# Mutating a nanobody against a gamma carbonic anhydrase family protein

The target is a gamma carbonic anhydrase family protein from Actinomycetota, possibly a single domain of it: MPIYALGDLVPDIDSSAYIHPEAVVIGNVTIGSESSVWACAVLRGDDGVISVGNRSNVQDGAVIHTTPIYATTIGDNCTIGHLAHLEGCTIEDGALVGTASVVLHDARVQSGALVGANAVVTGGTVVPPGQWL

The starting binder is a nanobody: EVQLVESGGGLVQAGGFLRLSCELRGSTFSLRSMAWFRQAPGKEREFVAGMLGKTTYAEFVKGRFTISRDNAKSTVYLQMSSLKPEDTAIYFCARKKYMNYNVASDEYTYWGRGTQVTVSS

Structure prediction before any mutation:
């Protein structure tokens, strides 16, 4: 299983979630029901919390990290695109984060927002509903 | 759907002990974004303790209360000791929709109905 404790930090993954054998999930990570994490995706909850809600997908090669100051939170019905990088941000329900995009600390991608492929959402930015970039 | 059910409140003498329980009901299972708040008559609802990645306590707690969880029972506890009359309040269990480390009450989406704690002098 590609699911690893880091000392007392043990991933809490709903039994209905799919974790691809080539994904890596480490430490303080919660993954809700019917969510999926695909090949080569990495979720590393060592410095803080990573939370993934229900029916969300973390696509191939996405890298999700976190910080001690800013948790990384993905809501329900979200799509985290291939090769996306998230660190210390909030992705609200139903948002889509495009392929190879970057979302940095304290950013908030609001419900109904679409972060375009290759977009960079810098720290502290609020992305409103609608298309970004 | 998330539902929060508190229990364990009651009348206790100053210096006494109570354990409050909050059961999380629904298909979603995560106790990491849970917190306790309280509201005394005529006052604003205030943060008491939370599981915000790690346990966090309001300054007035001063080691008298301990938040804990039992994942098997989907329950968060508030163990209260050395109770004072000023601890008299309705105690609410709350859960964030999106995890963050902010203790402000407007950051919490789901609330229980509350359980009354009355501390007599």
């Amino acid at each position: 299983m590609p699911i690893y404790a880091l000392g007392d930090l043990v991933p809490d993954i709903d039994s209905s979630a799919y974790i691809h054998p080539e994904a890596v999930v480490i430490g303080n990570v919660t993954i809700g029901s019917e969510s999926s994490v695909w090949a080569c995706a990495v979720l590393r909850g060592d410095d803080g919390v990573i939370s993934v809600g229900n029916r969300s997908n973390v696509q191939d090669g996405a890298v999700i990290h976190t910080t001690p100051i800013y948790a990384t939170t993905i809501g329900d019905n979200c799509t985290i695109g291939h090769l996306a990088h998230l660190e210390g941000c909030t992705i609200e329900d139903g948002a889509l984060v495009g392929t190879a995009s970057v979302v940095l600390h304290d950013a908030r991608v609001q419900s109904g927002a679409l972060v375009g492929a290759n977009a960079v959402v810098t720290g502290g930015t609020v992305v409103p509903p609608g298309q970004w970039l | 759907e998330v539902q929060l059910v508190e229990s364990g409140g009651g009348l206790v003498q100053a210096g006494g002990f109570l354990r409050l329980s909050c059961e999380l009901r629904g298909s979603t299972f995560s106790l990491r974004s849970m917190a306790w708040f309280r509201q005394a008559p005529g006052k604003e609802r205030e943060f008491v303790a939370g599981m915000l990645g790690k346990t966090t306590y309001a300054e007035f707690v001063k080691g008298r209360f301990t938040i804990s969880r039992d994942n098997a029972k989907s329950t968060v506890y508030l163990q209260m000791s050395s109770l004072k009359p000023e601890d008299t309040a309705i105690y609410f269990c709350a859960r964030k929709k999106y995890m963050n480390y902010n203790v402000a009450s407007d950051e919490y989406t789901y609330w229980g109905r509350g359980t009354q704690v009355t501390v007599s002098s």

Each chain is numbered sequentially, without an antibody numbering scheme. The structures and binding outcomes are all predictions, with no measurements behind them.

The site spans strands and loops of the target. In the binder's CDR1 loop, Phe29 rests on target Asp12, and Arg32 meets target Asn28 and Thr30. In CDR3, Lys97 and Tyr98 engage target Asp93, Met99 lies against target Val49, and Tyr101 covers the target loop from Pro68 to Ala71. Each variant is compared with its parent, the best design so far.

## Glutamine in place of Arg32

Would a variant with glutamine in place of Arg32 bind more weakly than the parent, or more strongly? More strongly, the prediction says.

In CDR1, arginine hydrogen-bonds to target Asn28 and Thr30, while glutamine keeps only the Thr30 bond. Elsewhere, binder Thr28 gains a hydrogen bond to target Ser33, and binder Tyr101 gains one to the backbone of target Thr67. The shorter, neutral side chain may let the loops settle better. This variant becomes the parent.

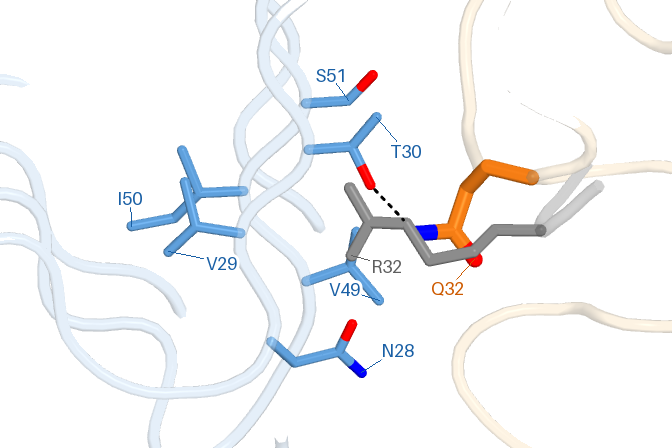
Glutamine (orange) in place of Arg32 (gray), with target residues including Asn28, Thr30 and Ser51 in blue. Each close-up shows one of several predicted models, with close polar atoms joined by dashes; only those that persist from model to model count as bonds in the text.

## Tyrosine in place of Gln32

Is binding gained or reduced with tyrosine in place of Gln32? Predicted binding is greatly reduced.

Tyrosine leans on target Thr30 without glutamine's hydrogen bond, and binder Tyr101 loses its bond to target Thr67. The ring may be bulky enough to shift the binder. Gln32 stays.

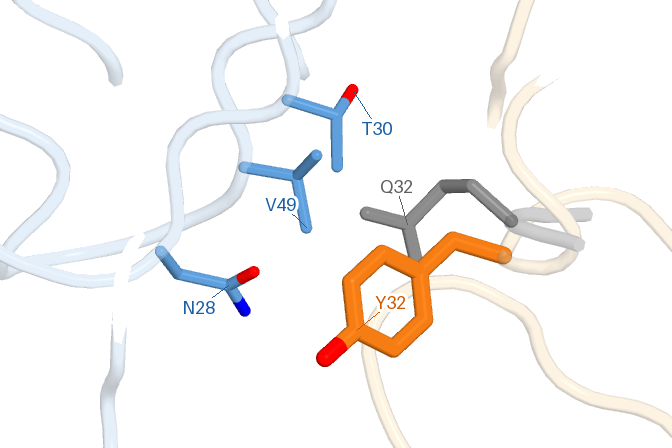
Tyrosine in place of Gln32, with target Asn28, Thr30 and Val49.

## Valine in place of Gly53

Is there any binding benefit from valine in place of Gly53? None: it is predicted to be a severe liability.

The backbone of this CDR2 glycine hydrogen-bonds to target Asn28. With valine, the binder cannot be placed reliably. A branched side chain may crowd the target or disfavor a backbone shape that glycine allows. Gly53 is kept.

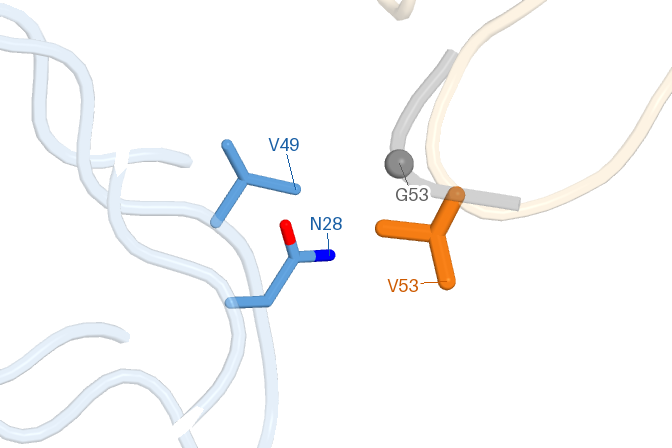
Valine in place of Gly53, with target Asn28 and Val49.

## Lysine in place of Ser30

What is the expected outcome of lysine in place of Ser30? Probably improved binding.

The CDR1 serine only grazes target Asp12 and Thr30. Lysine lies against both, reaches target Asp14 and forms a salt bridge with Asp12. Its length and positive charge appear to suit this acidic patch. Binder Gln32 also gains a hydrogen bond to target Ser51, and binder Tyr98 gains contact with target Gly75. Lys30 is carried forward.

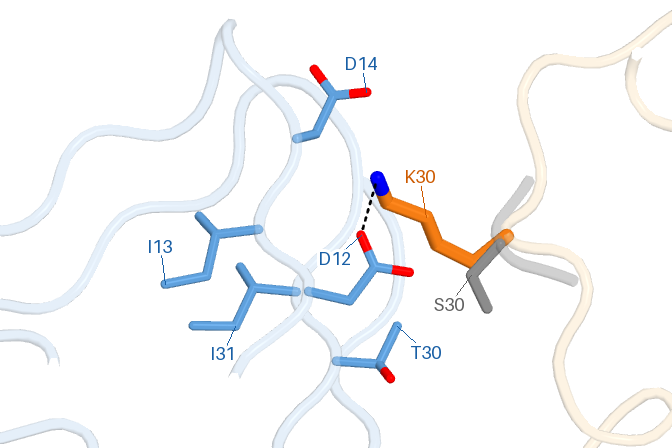
Lysine in place of Ser30, with target Asp12, Asp14 and Thr30.

## Arginine in place of Thr28

If the binder carried arginine in place of Thr28, would binding get stronger? No, it is expected to stay about the same.

The CDR1 threonine just brushes target Ser33. Arginine rests on that serine, forms a salt bridge with target Asp14 and hydrogen-bonds to target Ser15. The cost of immobilizing a flexible side chain and stripping away its water may cancel these gains. The parent is unchanged.

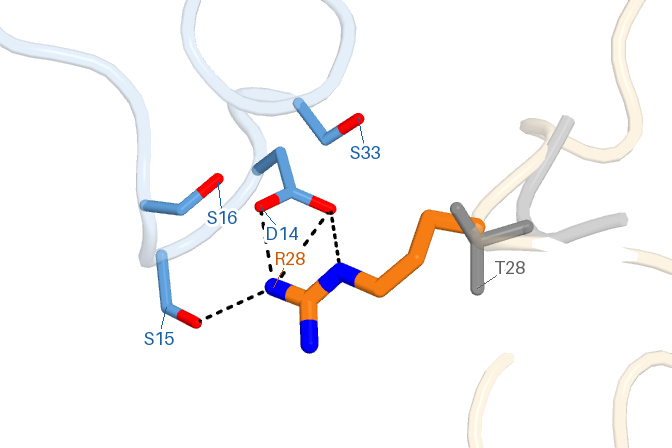
Arginine in place of Thr28, with target Asp14, Ser15 and Ser33.

## Tyrosine in place of Lys30

Would tyrosine in place of Lys30 make binding weaker or stronger? Much weaker, according to the prediction.

Tyrosine contacts target Thr30 and Ile31 but gives up the Asp12 salt bridge and the Asp14 contact. Binder Gln32 trades its hydrogen bond to target Ser51 for one to Asn28 and stops packing against Thr30. A neutral ring seems a poor partner for the aspartates. Lys30 remains.

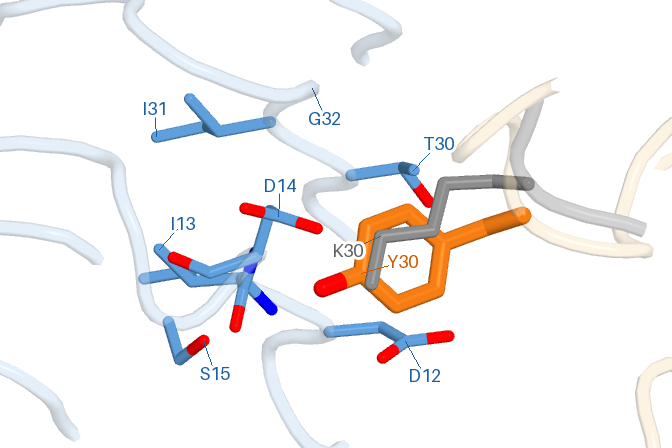
Tyrosine in place of Lys30, with target Asp12, Asp14, Thr30 and Ile31.

## Isoleucine in place of Gln32

Is binding gained or reduced with isoleucine in place of Gln32? Neither; predicted binding is roughly unchanged.

Isoleucine still sits against target Thr30 but cannot make glutamine's hydrogen bonds to Thr30 and Ser51. Since the larger arginine and tyrosine both fare worse than glutamine, moderate size may matter more here than hydrogen bonding. The parent keeps glutamine.

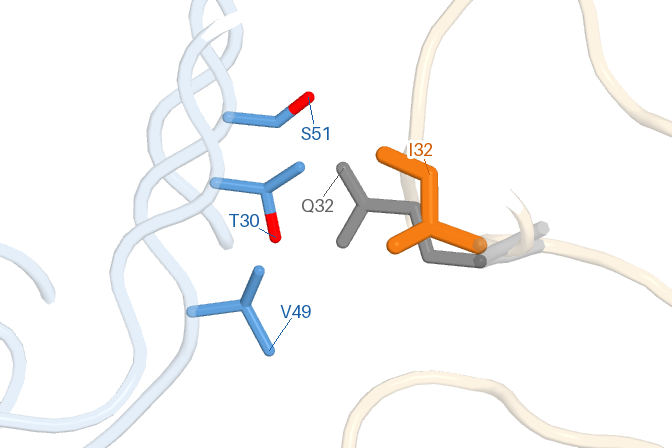
Isoleucine in place of Gln32, with target Thr30, Val49 and Ser51.

## Arginine in place of Tyr101

Does arginine in place of Tyr101 bring any benefit? None, and the computed penalty is large.

This CDR3 tyrosine hydrogen-bonds to the backbone of target Val49 and Thr67 and nestles against Val49, Pro68, Ile69, Tyr70 and Ala71. The variant has no dependable bound structure. A flexible, charged side chain probably suits this largely nonpolar surface poorly. Tyr101 stays.

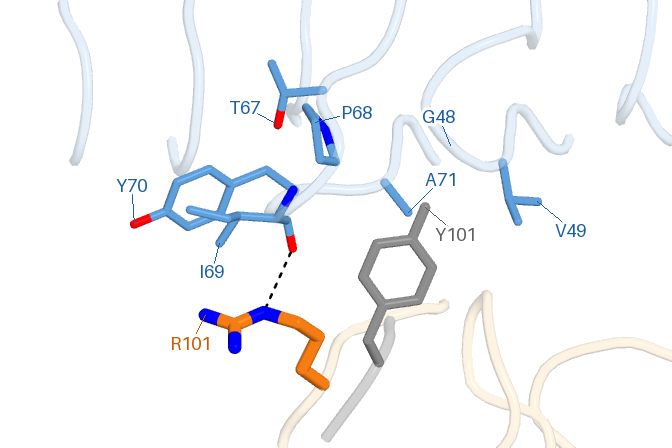
Arginine in place of Tyr101, with target Val49 and Thr67 through Ala71.

## Arginine, glycine, arginine and glutamate in place of Thr28, Lys54, Lys97 and Asp106

What is the expected outcome of arginine in place of both Thr28 and Lys97, glycine in place of Lys54, and glutamate in place of Asp106? Probably improved binding.

Arg28 again engages target Asp14, Ser15 and Ser33, and its backbone now hydrogen-bonds to target Asn54. In CDR3, Arg97 keeps the salt bridge that lysine makes with target Asp93. Binder positions 54, in CDR2, and 106, in CDR3, have no lasting target contact before or after.

Arg28 changes the contacts most, yet alone it brings no gain, so no single mutation can take the credit. All four pass into the new parent.

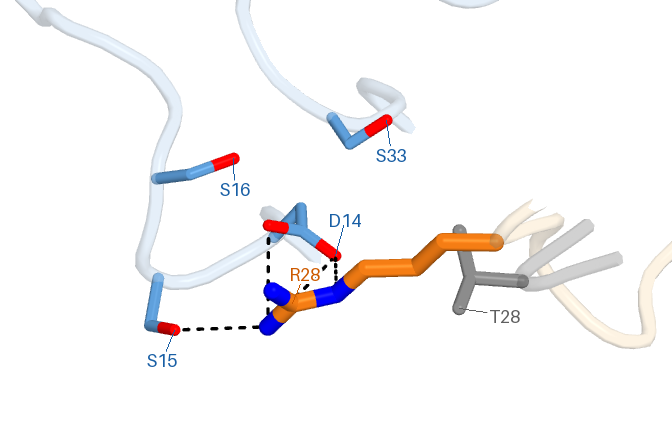
Arginine in place of Thr28, with target Asp14, Ser15, Ser16 and Ser33.

## Isoleucine in place of Arg97

If the binder carried isoleucine in place of Arg97, would binding strengthen? No, it is predicted to weaken sharply.

Isoleucine cannot form the salt bridge with target Asp93, and the binder's placement becomes uncertain. Lysine and arginine both make that bridge, which suggests that the position needs a positive charge. Arg97 is retained.

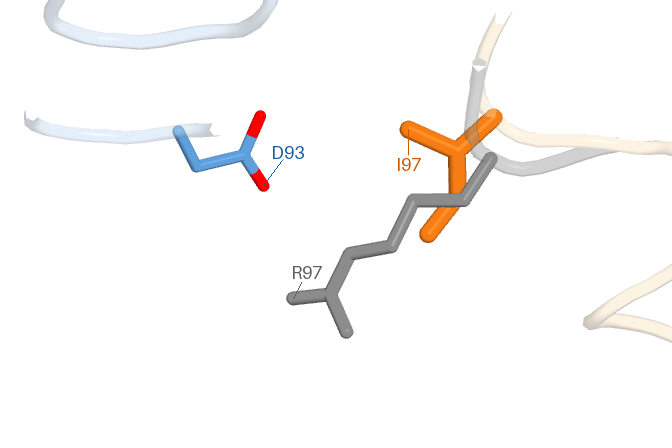
Isoleucine in place of Arg97, overlaid on the parent's pose beside target Asp93.

## Valine in place of Tyr101

Would a variant with valine in place of Tyr101 bind more weakly or more strongly? Far more weakly, as modelled.

No trustworthy pose emerges. Valine is nonpolar, but it lacks tyrosine's hydroxyl and is probably too short to span target Val49 and the loop from Pro68 to Ala71. Hydrophobic character alone seems insufficient, and the parent stands.

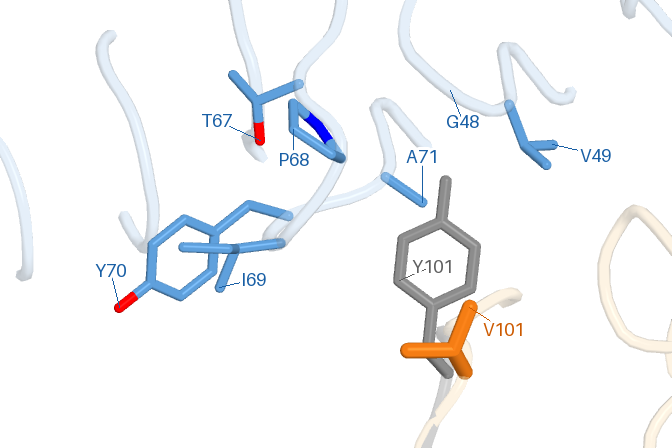
Valine in place of Tyr101, overlaid on the parent's pose with target Val49 and Pro68 through Ala71.

## Tyrosine in place of Leu52

Is binding gained or reduced with tyrosine in place of Leu52? Reduced, by a wide computed margin.

Either side chain at this CDR2 position only skims target Val49. In CDR1, Arg28 loses its packing against target Asp14 and its hydrogen bond to target Ser15. These small changes do not readily explain so large a loss. Leu52 stays.

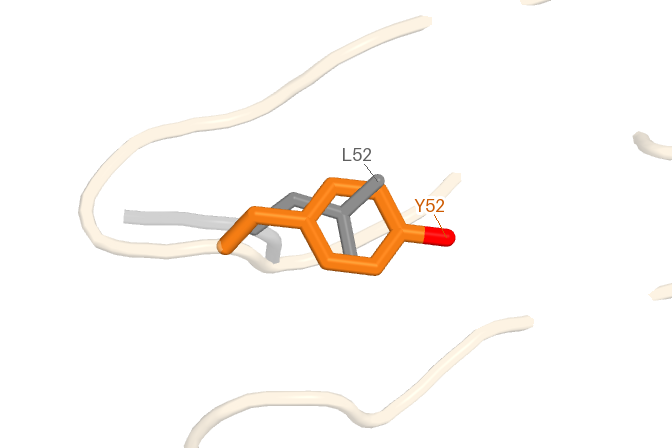
Tyrosine in place of Leu52, with no target residue near enough to draw.

## Arginine, isoleucine, leucine and histidine in place of Phe29, Arg97, Met99 and Tyr101

Is there any benefit from combining arginine in place of Phe29, isoleucine in place of Arg97, leucine in place of Met99 and histidine in place of Tyr101? None; the set is a major predicted liability.

In the parent, Phe29 rests on target Asn54, Arg97 pairs with target Asp93, and Met99 and Tyr101 share target Val49. The variant cannot be positioned with confidence. Isoleucine at 97 is very damaging alone and could suffice, but this variant does not separate the four effects. None is kept.

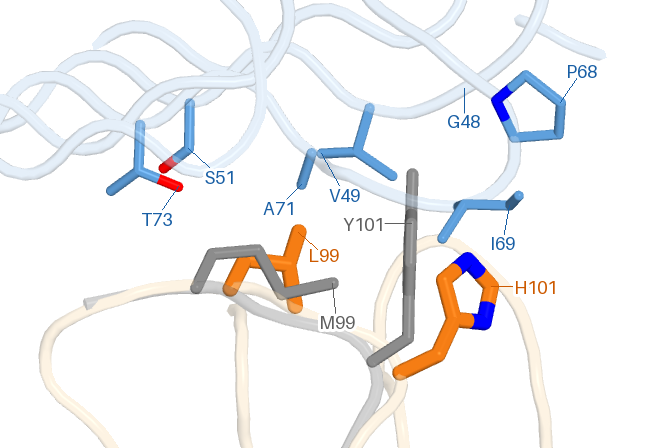
Histidine in place of Tyr101 and leucine in place of Met99, overlaid on the parent's pose with target Val49, Pro68, Ile69 and Thr73.

## Glycine in place of Tyr101

What is the expected outcome of glycine in place of Tyr101? Probably much diminished binding.

Glycine removes the whole side chain that covers target Val49 and Pro68 through Ala71, and no clear binding mode remains. Lost packing is the likely cause, perhaps with a floppier CDR3. Tyrosine is retained.

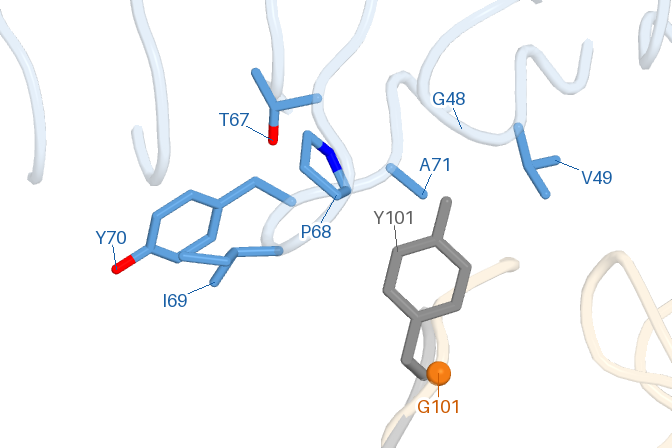
Glycine in place of Tyr101, overlaid on the parent's pose with target Val49 and Thr67 through Ala71.

## Serine in place of Met99

If the binder carried serine in place of Met99, would it bind more tightly? No, binding is expected to weaken greatly.

The backbone hydrogen bond from this CDR3 position to target Thr73 survives, and serine adds a bond to target Ser51. Methionine's contact with target Val49 disappears, although binder Leu52 now leans on that valine. Binder Arg28 also loses its packing against target Asp14 and its hydrogen bonds to Ser15 and Asn54. A small polar group apparently cannot replace methionine's nonpolar bulk. Met99 stays.

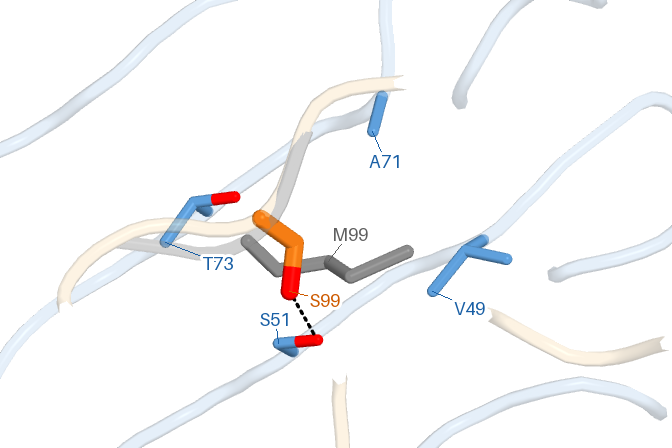
Serine in place of Met99, with target Val49, Ser51, Ala71 and Thr73.

## Histidine in place of Tyr101

Would histidine in place of Tyr101, on its own, weaken or strengthen binding? It is predicted to weaken binding severely.

Histidine keeps an aromatic ring, yet the bound arrangement is again uncertain. Smaller and more polar than tyrosine, it may be unable both to cover the target's Pro68 to Ala71 loop and to reach the Val49 backbone. The parent is unchanged.

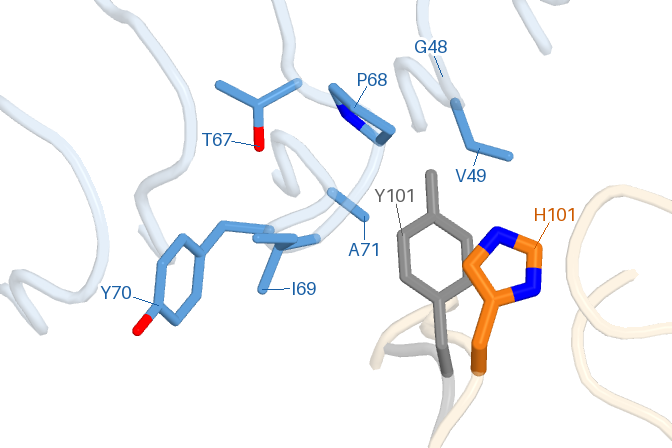
Histidine in place of Tyr101, overlaid on the parent's pose with target Val49 and Pro68 through Ala71.

## Threonine in place of Arg28

Is binding gained or reduced with threonine in place of Arg28? Neither; it is computed to be about equal.

Threonine hydrogen-bonds to target Asn54 but gives up the Asp14 salt bridge and the contacts with Ser15 and Ser33. These again look dispensable, so the earlier four-mutation gain probably comes from among binder Gly54, Arg97 and Glu106, though their contacts do not show how. The parent keeps Arg28.

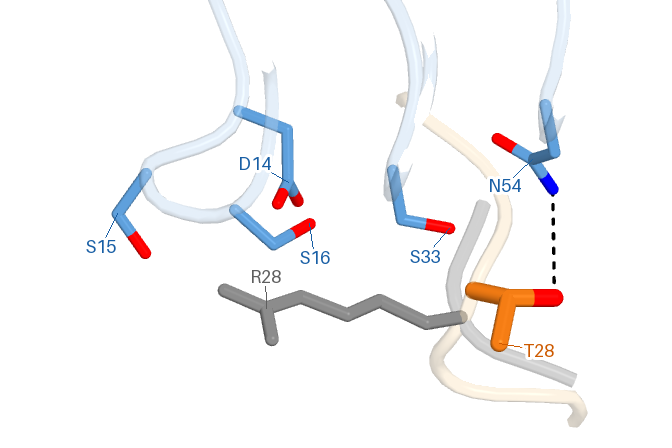
Threonine in place of Arg28, with target Asp14, Ser15, Ser33 and Asn54.

## What this target wants from a binder

The best design carries the new residues Arg28, Lys30, Gln32, Gly54, Arg97 and Glu106: EVQLVESGGGLVQAGGFLRLSCELRGSRFKLQSMAWFRQAPGKEREFVAGMLGGTTYAEFVKGRFTISRDNAKSTVYLQMSSLKPEDTAIYFCARKRYMNYNVASEEYTYWGRGTQVTVSS

It is predicted to bind far better than the starting nanobody, and its interface is modelled with confidence.

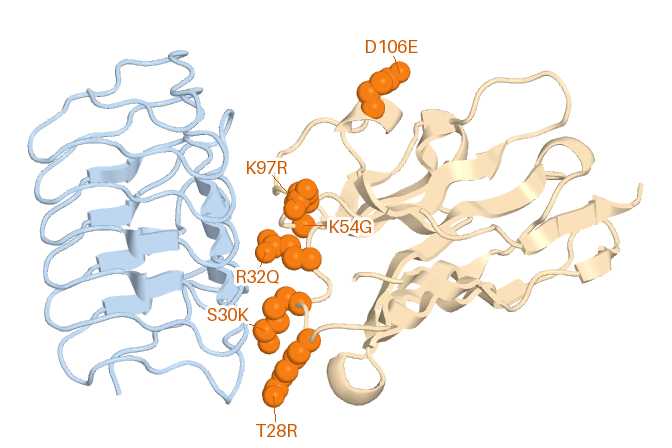
The whole final complex, with the target pale blue, the binder pale orange and the side chains that differ from the start as orange spheres.

The predictions favor a binder anchored by CDR3. They call for tyrosine at 101 against target Val49 and the Pro68 to Ala71 loop, a long nonpolar side chain like methionine at 99 over Val49, and a positive charge at 97 facing target Asp93. Binder Tyr98 also hydrogen-bonds to Asp93 and lies across target Thr73, Gly75, Thr90 and Glu92, though no variant tests it.

In CDR1, they favor lysine at 30 beside target Asp12 and Asp14, where the binder's framework Arg69 also pairs with Asp12. Binder position 32 does best with a medium-sized residue, glutamine or isoleucine, while 28 accepts threonine or arginine. In CDR2, Leu52 and Gly53 are best retained.

The predictions disfavor tyrosine at binder positions 30, 32 and 52, valine at 53, isoleucine at 97 and serine at 99. At 101, arginine, valine, glycine and histidine all fall far short of tyrosine.